The target is a Plus3 domain-containing protein from Alphaproteobacteria, possibly a single domain of it: MAHIAENIGIGSFRAPFGGLFGRIADAFARRRVYNRTYAELNALTTRELDDLGISRSMISRLAYEAAFEN

The starting binder is a nanobody of 119 residues: QLQLVESGGGLVQPGGSLRLSCEASGFVSGIISDYWYRQAPGKQRELVAFIFSHFLIKYADSVKGRFTISRDNAKNTVYLQMNSLRPEDTAIYYCAKRDHDDDDRPMYWGKGTPVTVSS

Folding the sequences together gives this model.
């Protein structure tokens, strides 16, 4: 049953691993998207943020949207 | 060293369209943000379009609904599709990239491509 090894090896785990481990992996991936998006927006100058219509108070919400509303 | 070359600028009538390209020579691994800036004579440089990964795309209010930023990773190229152009869009357009995998997060700039919107 080579497909069982492929399922385990390609990130498609059996229901316990695919379900729980998949949700854990997804949570880490979404946290990484949040942190990277926040860092990128925070690295923009105030002028650049203003050009995009973004206040610094919006950065956390935008990073959350990027990470969790996809 | 990453080098960026813009192309696709030129003279166009109001209401027309242009597609700018930003081709990168060399490769920067990791997560990249892409920018389009413009600078008209006597004005400060303005950030008009921003894309970070496939998750976050933002535009200046003055270009929303008219400009679209996109990537073609197979061609190592970023585009700015500019529709419904107006005389106030006249500027030199610059692409830029930031490499987030380098600890210094360096910014790389193109040389600029001029766009003139005039009757």
């Amino acid at each position: 049953m080579a497909h069982i090894a492929e399922n385990i090896g390609i990130g498609s785990f059996r229901a316990p691993f695919g379900g729980l481990f998949g949700r854990i992996a997804d949570a880490f991936a979404r946290r990484r998207v949040y942190n990277r998006t926040y860092a990128e927006l925070n690295a923009l100058t105030t002028r650049e943020l203003d050009d995009l219509g973004i206040s610094r108070s919006m950065i956390s919400r935008l990073a959350y949207e990027a990470a969790f509303e996809n | 060293q990453l080098q960026l070359v813009e192309s696709g600028g030129g003279l166009v009538q109001p209401g027309g369209s242009l597609r700018l390209s930003c081709e990168a020579s060399g490769f920067v691994s990791g997560i990249i943000s892409d920018y389009w800036y413009r600078q008209a004579p006597g004005k400060q440089r303005e950030l008009v379009a921003f894309i970070f990964s496939h998750f976050l795309i933002k535009y200046a209010d003055s270009v929303k609904g008219r400009f679209t930023i996109s990537r073609d990773n197979a061609k190592n190229t970023v585009y700015l599709q500019m529709n419904s152009l107006r005389p106030e869009d006249t500027a030199i357009y610059y692409c830029a990239k930031r490499d987030h995998d380098d600890d210094d997060r360096p910014m790389y700039w193109g040389k600029g491509t001029p766009v003139t919107v005039s009757s």

The site is largely helical. Target E40 meets all three CDRs, forming hydrogen bonds with binder S33, Y35 and H100 and a salt bridge with binder R98. CDR2 covers a nonpolar patch made of target L41, L52, I54 and L62, while the framework reaches target R47, E48 and D51. Target R36 touches binder I31, F52 and D101.

Numbering runs sequentially along each chain and follows no antibody scheme. All structures and effects on binding described here are computed predictions, not laboratory measurements. Each mutant carries one swap in the binder and is compared with its parent, the best design up to that point.

## F52->Y

Swapping F52->Y in CDR2 leaves predicted affinity about the same. Tyrosine lies against target R36, T37 and E40 just as phenylalanine does, and its hydroxyl finds no hydrogen-bond partner on the target. The starting design remains the parent.

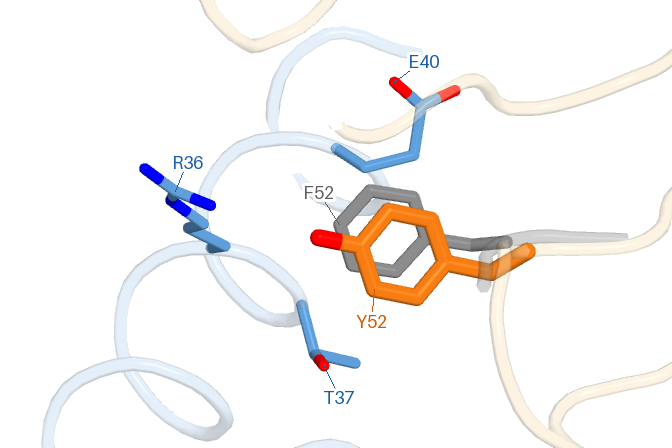
F52->Y, with the old side chain in gray, the new one in orange and target R36, T37 and E40 in blue. Throughout, dashed lines are the polar contacts of just the one model drawn; some don't hold up in repeat predictions, and the text doesn't count them.

## D101->R

The charge reversal D101->R in CDR3 has little effect on computed binding. Aspartate forms a salt bridge with target R36, whereas arginine makes no lasting contact. That bridge seems to add little here, as is common for ion pairs exposed to water. The swap is not kept.

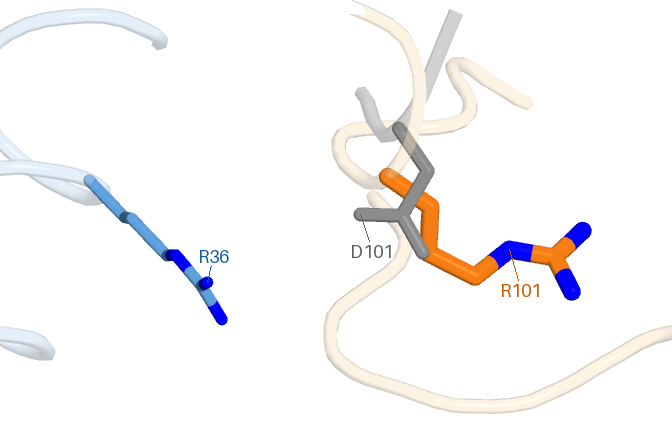
D101->R beside target R36.

## F52->L

F52->L is predicted to strengthen binding. Leucine keeps the contacts with target T37 and E40 but gives up the ring's contact with R36. Since no contact is added at this position, the gain may reflect an easier fit for a smaller nonpolar side chain. This mutant becomes the parent.

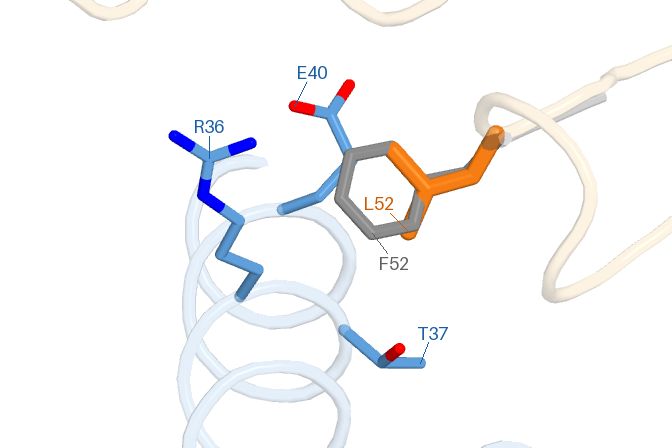
F52->L with target R36, T37 and E40.

## R98->M

With R98->M in CDR3, predicted affinity is essentially unchanged. The salt bridge to target E40 disappears, but methionine rests against E40 and A43, and binder G30 gains a backbone hydrogen bond to target R36. These and other new contacts may offset the lost charge pair. The parent keeps R98.

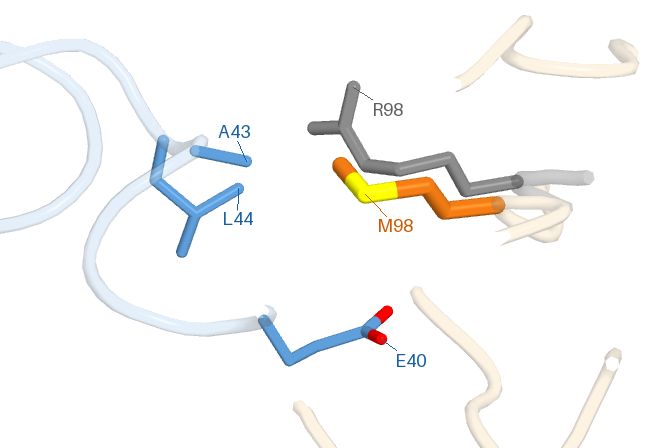
R98->M with target E40, A43 and L44.

## S53->T

Computed binding goes up with S53->T in CDR2. Neither serine nor threonine touches the target consistently. Elsewhere, binder R98 and H100 gain contacts with target A43 and A39, while binder F55 and L56 lose theirs with target V33 and L41. This exchange does not clearly explain the result, although the branched threonine might favor a useful loop shape. T53 joins L52 in the parent.

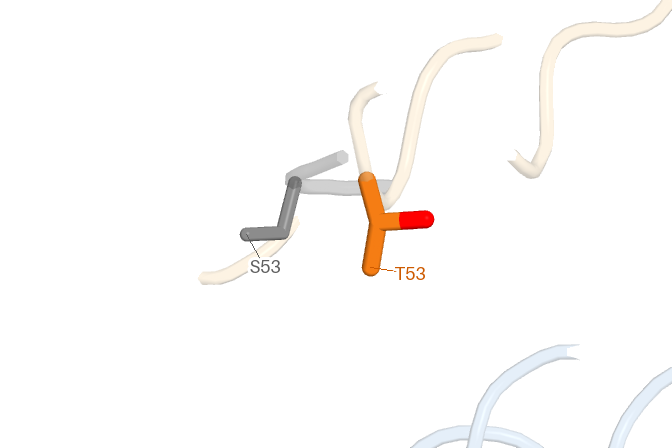
S53->T, with the old binder overlaid on the new pose and no target residue near enough to draw.

## R98->K

R98->K is predicted to weaken binding greatly. In the parent, arginine lies along target E40 and A43 and forms a salt bridge with E40. With lysine, the binder can no longer be placed reliably on the target. Uncharged methionine is tolerated in the previous parent, so side-chain shape and packing probably matter more here than charge alone. The swap is discarded.

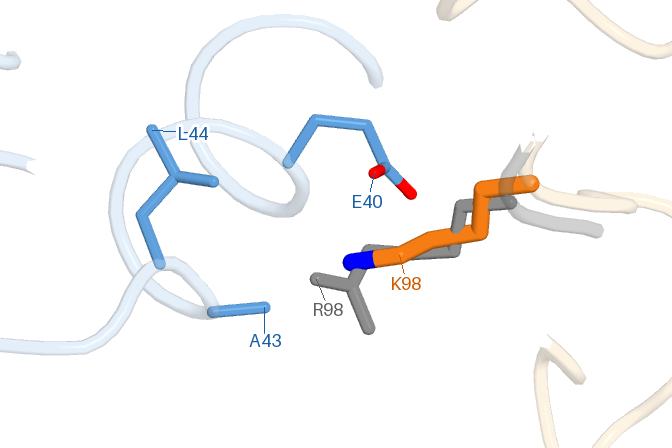
R98->K with target E40, A43 and L44.

## H100->E

Predicted affinity is lower after H100->E in CDR3. Histidine touches target A39 and hydrogen-bonds to E40, but glutamate only grazes target R36. A carboxylate is probably a poor neighbor for the acidic E40, and it replaces little of the ring's packing. The parent stays as it is.

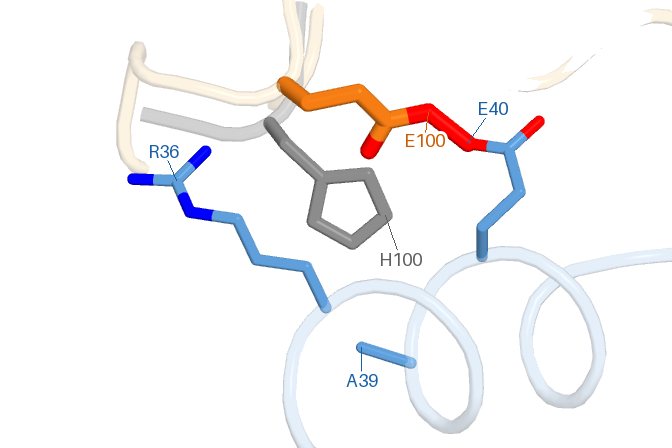
H100->E with target R36, A39 and E40.

## K58->V

Computed binding goes down sharply with K58->V in CDR2. Lysine lies against target L52, I54 and L62, whereas the valine mutant yields no dependable bound structure. Lysine has a long hydrocarbon stem beneath its charge and can therefore cover a nonpolar patch. Valine, though more hydrophobic, is probably too short to do so. K58 stays.

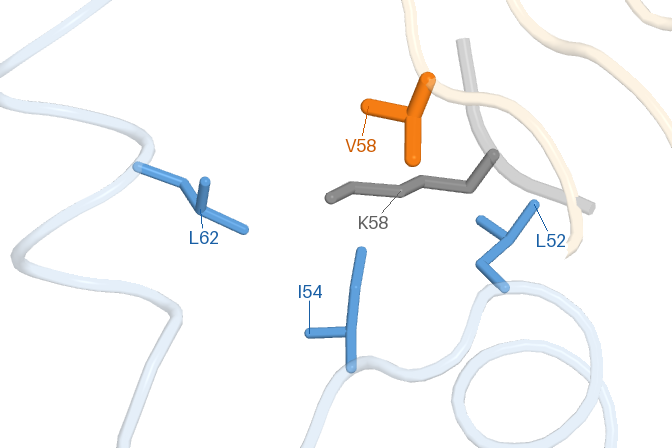
K58->V with target L52, I54 and L62.

## Y35->I

For Y35->I in CDR1, predicted affinity is much lower. Tyrosine hydrogen-bonds to target E40 and touches both E40 and L44, while isoleucine holds on to neither. The position appears to use the reach of the ring together with the hydroxyl at its tip, though this swap cannot separate the two. The parent retains Y35.

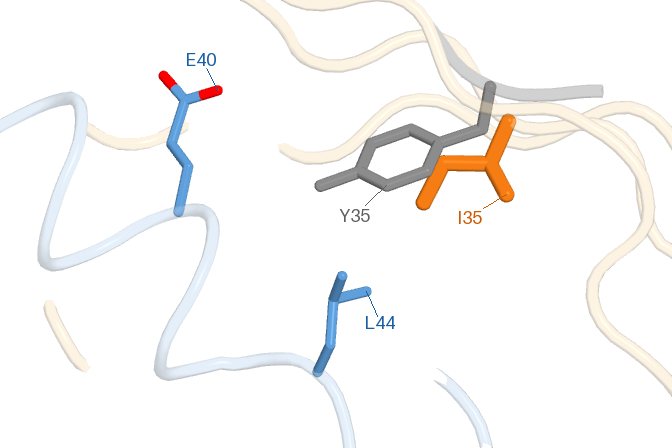
Y35->I with target E40 and L44.

## Y59->M

Y59->M in CDR2 is predicted to weaken binding. Tyrosine only brushes target D51 and L52, and methionine brushes just the latter, so direct contacts explain little. The cost may be indirect: binder Y35, R98 and H100 lose contact with target L44, A43 and A39, respectively, even as binder F55 and L56 gain contacts. The swap is dropped.

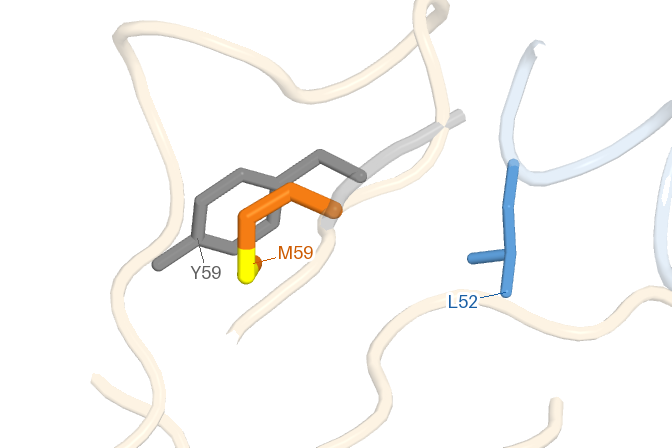
Y59->M near target L52.

## H100->I

With H100->I, predicted affinity is higher. Isoleucine gives up histidine's hydrogen bond to target E40 and its contact with A39. It instead lies against target R36 and E40 and makes a backbone hydrogen bond to R36. The binder also shifts, bringing its I31 onto target R32, V33 and R36.

Taken with the glutamate mutant, this suggests that position 100 suits a nonpolar group resting on the stems of the target's charged residues. The new pose may supply part of the gain. I100 is carried forward with binder L52 and T53.

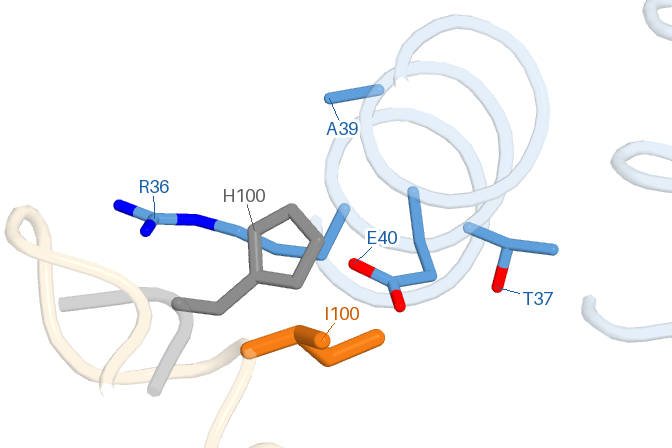
H100->I with target R36, T37, A39 and E40.

## I31->T

Computed binding goes down with I31->T in CDR1. The smaller, more polar threonine keeps none of isoleucine's contacts with target R32, V33 and R36. Binder D101 gains a salt bridge to target R36, but this apparently cannot make up for the packing lost here and elsewhere. I31 remains in the parent.

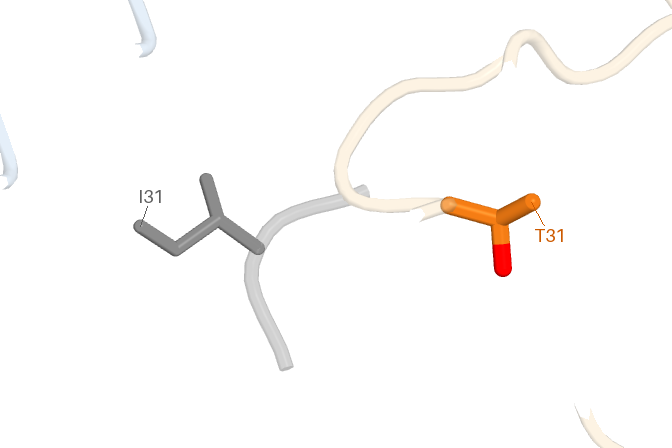
I31->T, with the old binder superimposed on the new pose and no target residue within drawing range.

## L52->N

The binder swap L52->N is predicted to weaken binding. Leucine simply rests on target T37, whereas asparagine hydrogen-bonds to both T37 and E40. However, the pose shifts, binder I31 leaves target R32 and V33, and binder S33 loses its hydrogen bond to E40. The new bonds probably fail to repay these losses and the cost of stripping water from an amide. Leucine is retained.

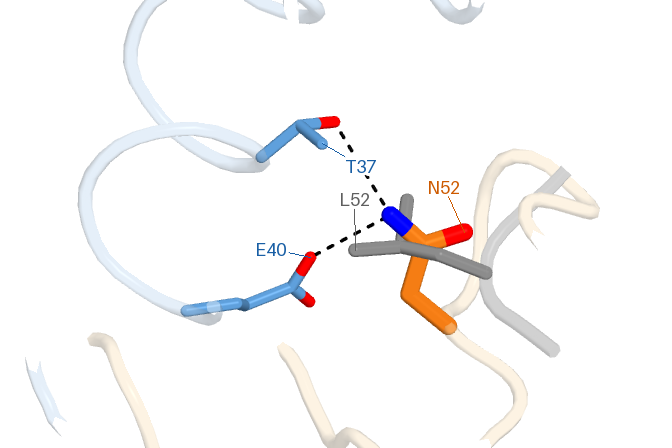
Binder L52->N with target T37 and E40.

## M107->R

Predicted affinity is lower for M107->R in CDR3. Methionine has no persistent contact with the target, and arginine forms a salt bridge with target E48. Meanwhile, binder L47, T53 and F55 lose their packing against target D51, A66 and E69, respectively. The added ion pair seems to be worth less than the fit it disturbs, and the parent is unchanged.

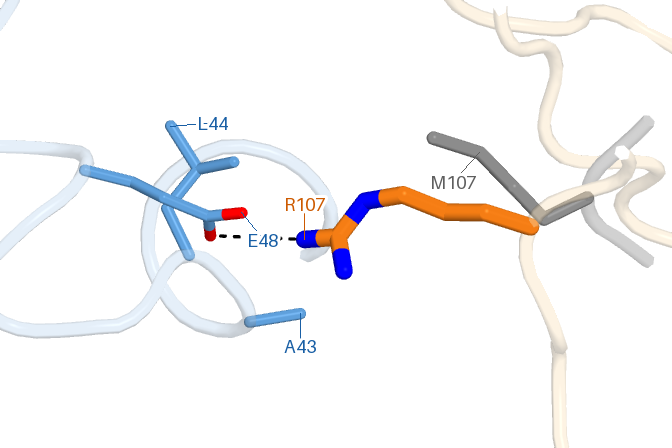
M107->R with target A43, L44 and E48.

## S33->R

With S33->R in CDR1, computed binding goes down steeply. Serine makes a hydrogen bond to target E40, while arginine forms a salt bridge with E40 and a hydrogen bond to T37. The large side chain probably crowds this part of the interface: binder I31 loses target R32 and R36, and binder Y35 loses target L44. Binder E46 also comes close to the like-charged target D51. The parent keeps serine.

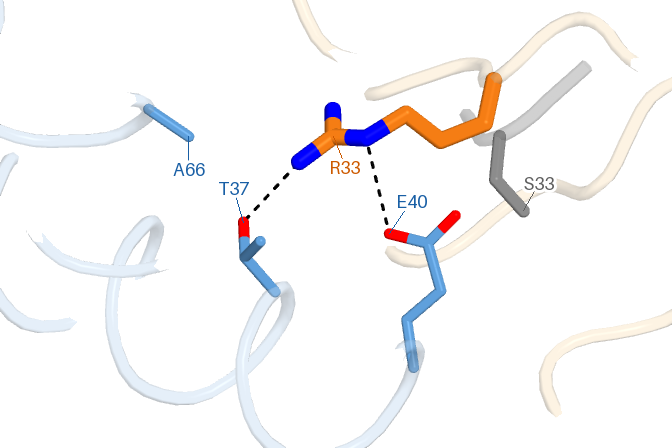
S33->R with target T37, E40 and A66.

## I31->W

I31->W is predicted to weaken binding. Where isoleucine sits against target R32, V33 and R36, tryptophan only skims R36. Both a small polar residue and a large aromatic one lose this packing, which suggests that the spot suits a medium-sized aliphatic side chain. The swap is set aside.

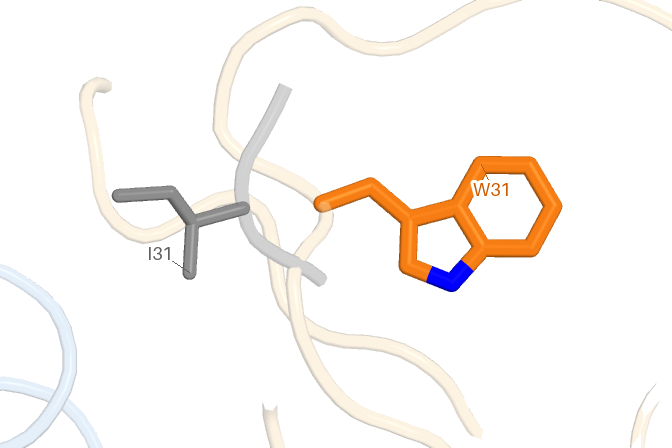
I31->W, with the old binder laid over the new pose and no target residue close enough to show.

## L52->I

Predicted affinity is far lower with the binder swap L52->I. Leucine touches target T37, and isoleucine touches E40 and L41 as well. Yet binder Y35, L47 and T53 lose their packing on target L44, D51 and A66, respectively. The two side chains are isomers, so branching next to the backbone may be what unsettles the wider interface. The parent keeps leucine.

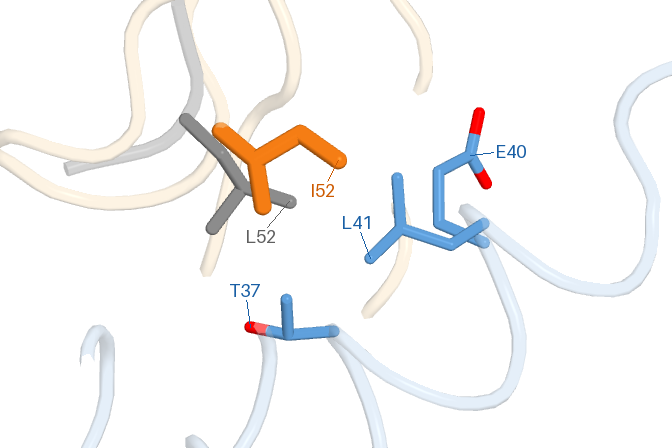
Binder L52->I with target T37, E40 and L41.

## What the target wants

The best design carries F52->L, S53->T and H100->I. Its interface is modelled with confidence, and its predicted affinity is much higher than that of the starting design.

Its sequence is: QLQLVESGGGLVQPGGSLRLSCEASGFVSGIISDYWYRQAPGKQRELVAFILTHFLIKYADSVKGRFTISRDNAKNTVYLQMNSLRPEDTAIYYCAKRDIDDDDRPMYWGKGTPVTVSS

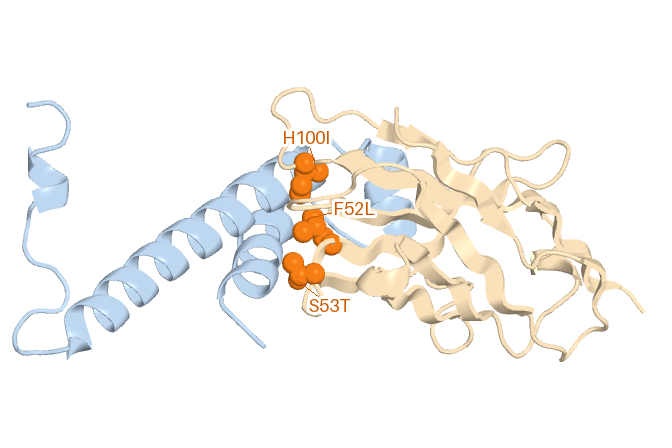
The whole final complex, with the target in pale blue, the binder in pale orange and the side chains changed by F52->L, S53->T and H100->I as orange spheres.

The predictions favor a binder that meets target E40 with a small hydrogen-bonding residue at position 33 and a tyrosine at 35 that also reaches target L44. Arginine at binder 98 completes this group, with methionine comparable in the one parent where it is tried. The nonpolar patch of target L52, I54 and L62 favors the long side chain of binder K58. Binder Y37, Q44, L47 and F50 also contact the target, but no swap tests their importance.

Along the target helix from R32 to E40, the predictions favor medium-sized aliphatic residues in the binder: isoleucine at 31 and 100, and leucine specifically at 52. Threonine is preferred to serine at binder 53 and touches target A66 in the final pose.

The swaps to avoid are those that shorten binder 35 or 58, add bulk at 31 or 33, make 31 or 52 small and polar, or put an acid at 100 beside target E40. Tyrosine is also better kept at binder 59, despite its faint contacts. Even conservative swaps such as R98->K and L52->I can carry a large predicted cost, and the predictions do not favor a new hydrogen bond or salt bridge when it comes at the expense of packing across the rest of the interface.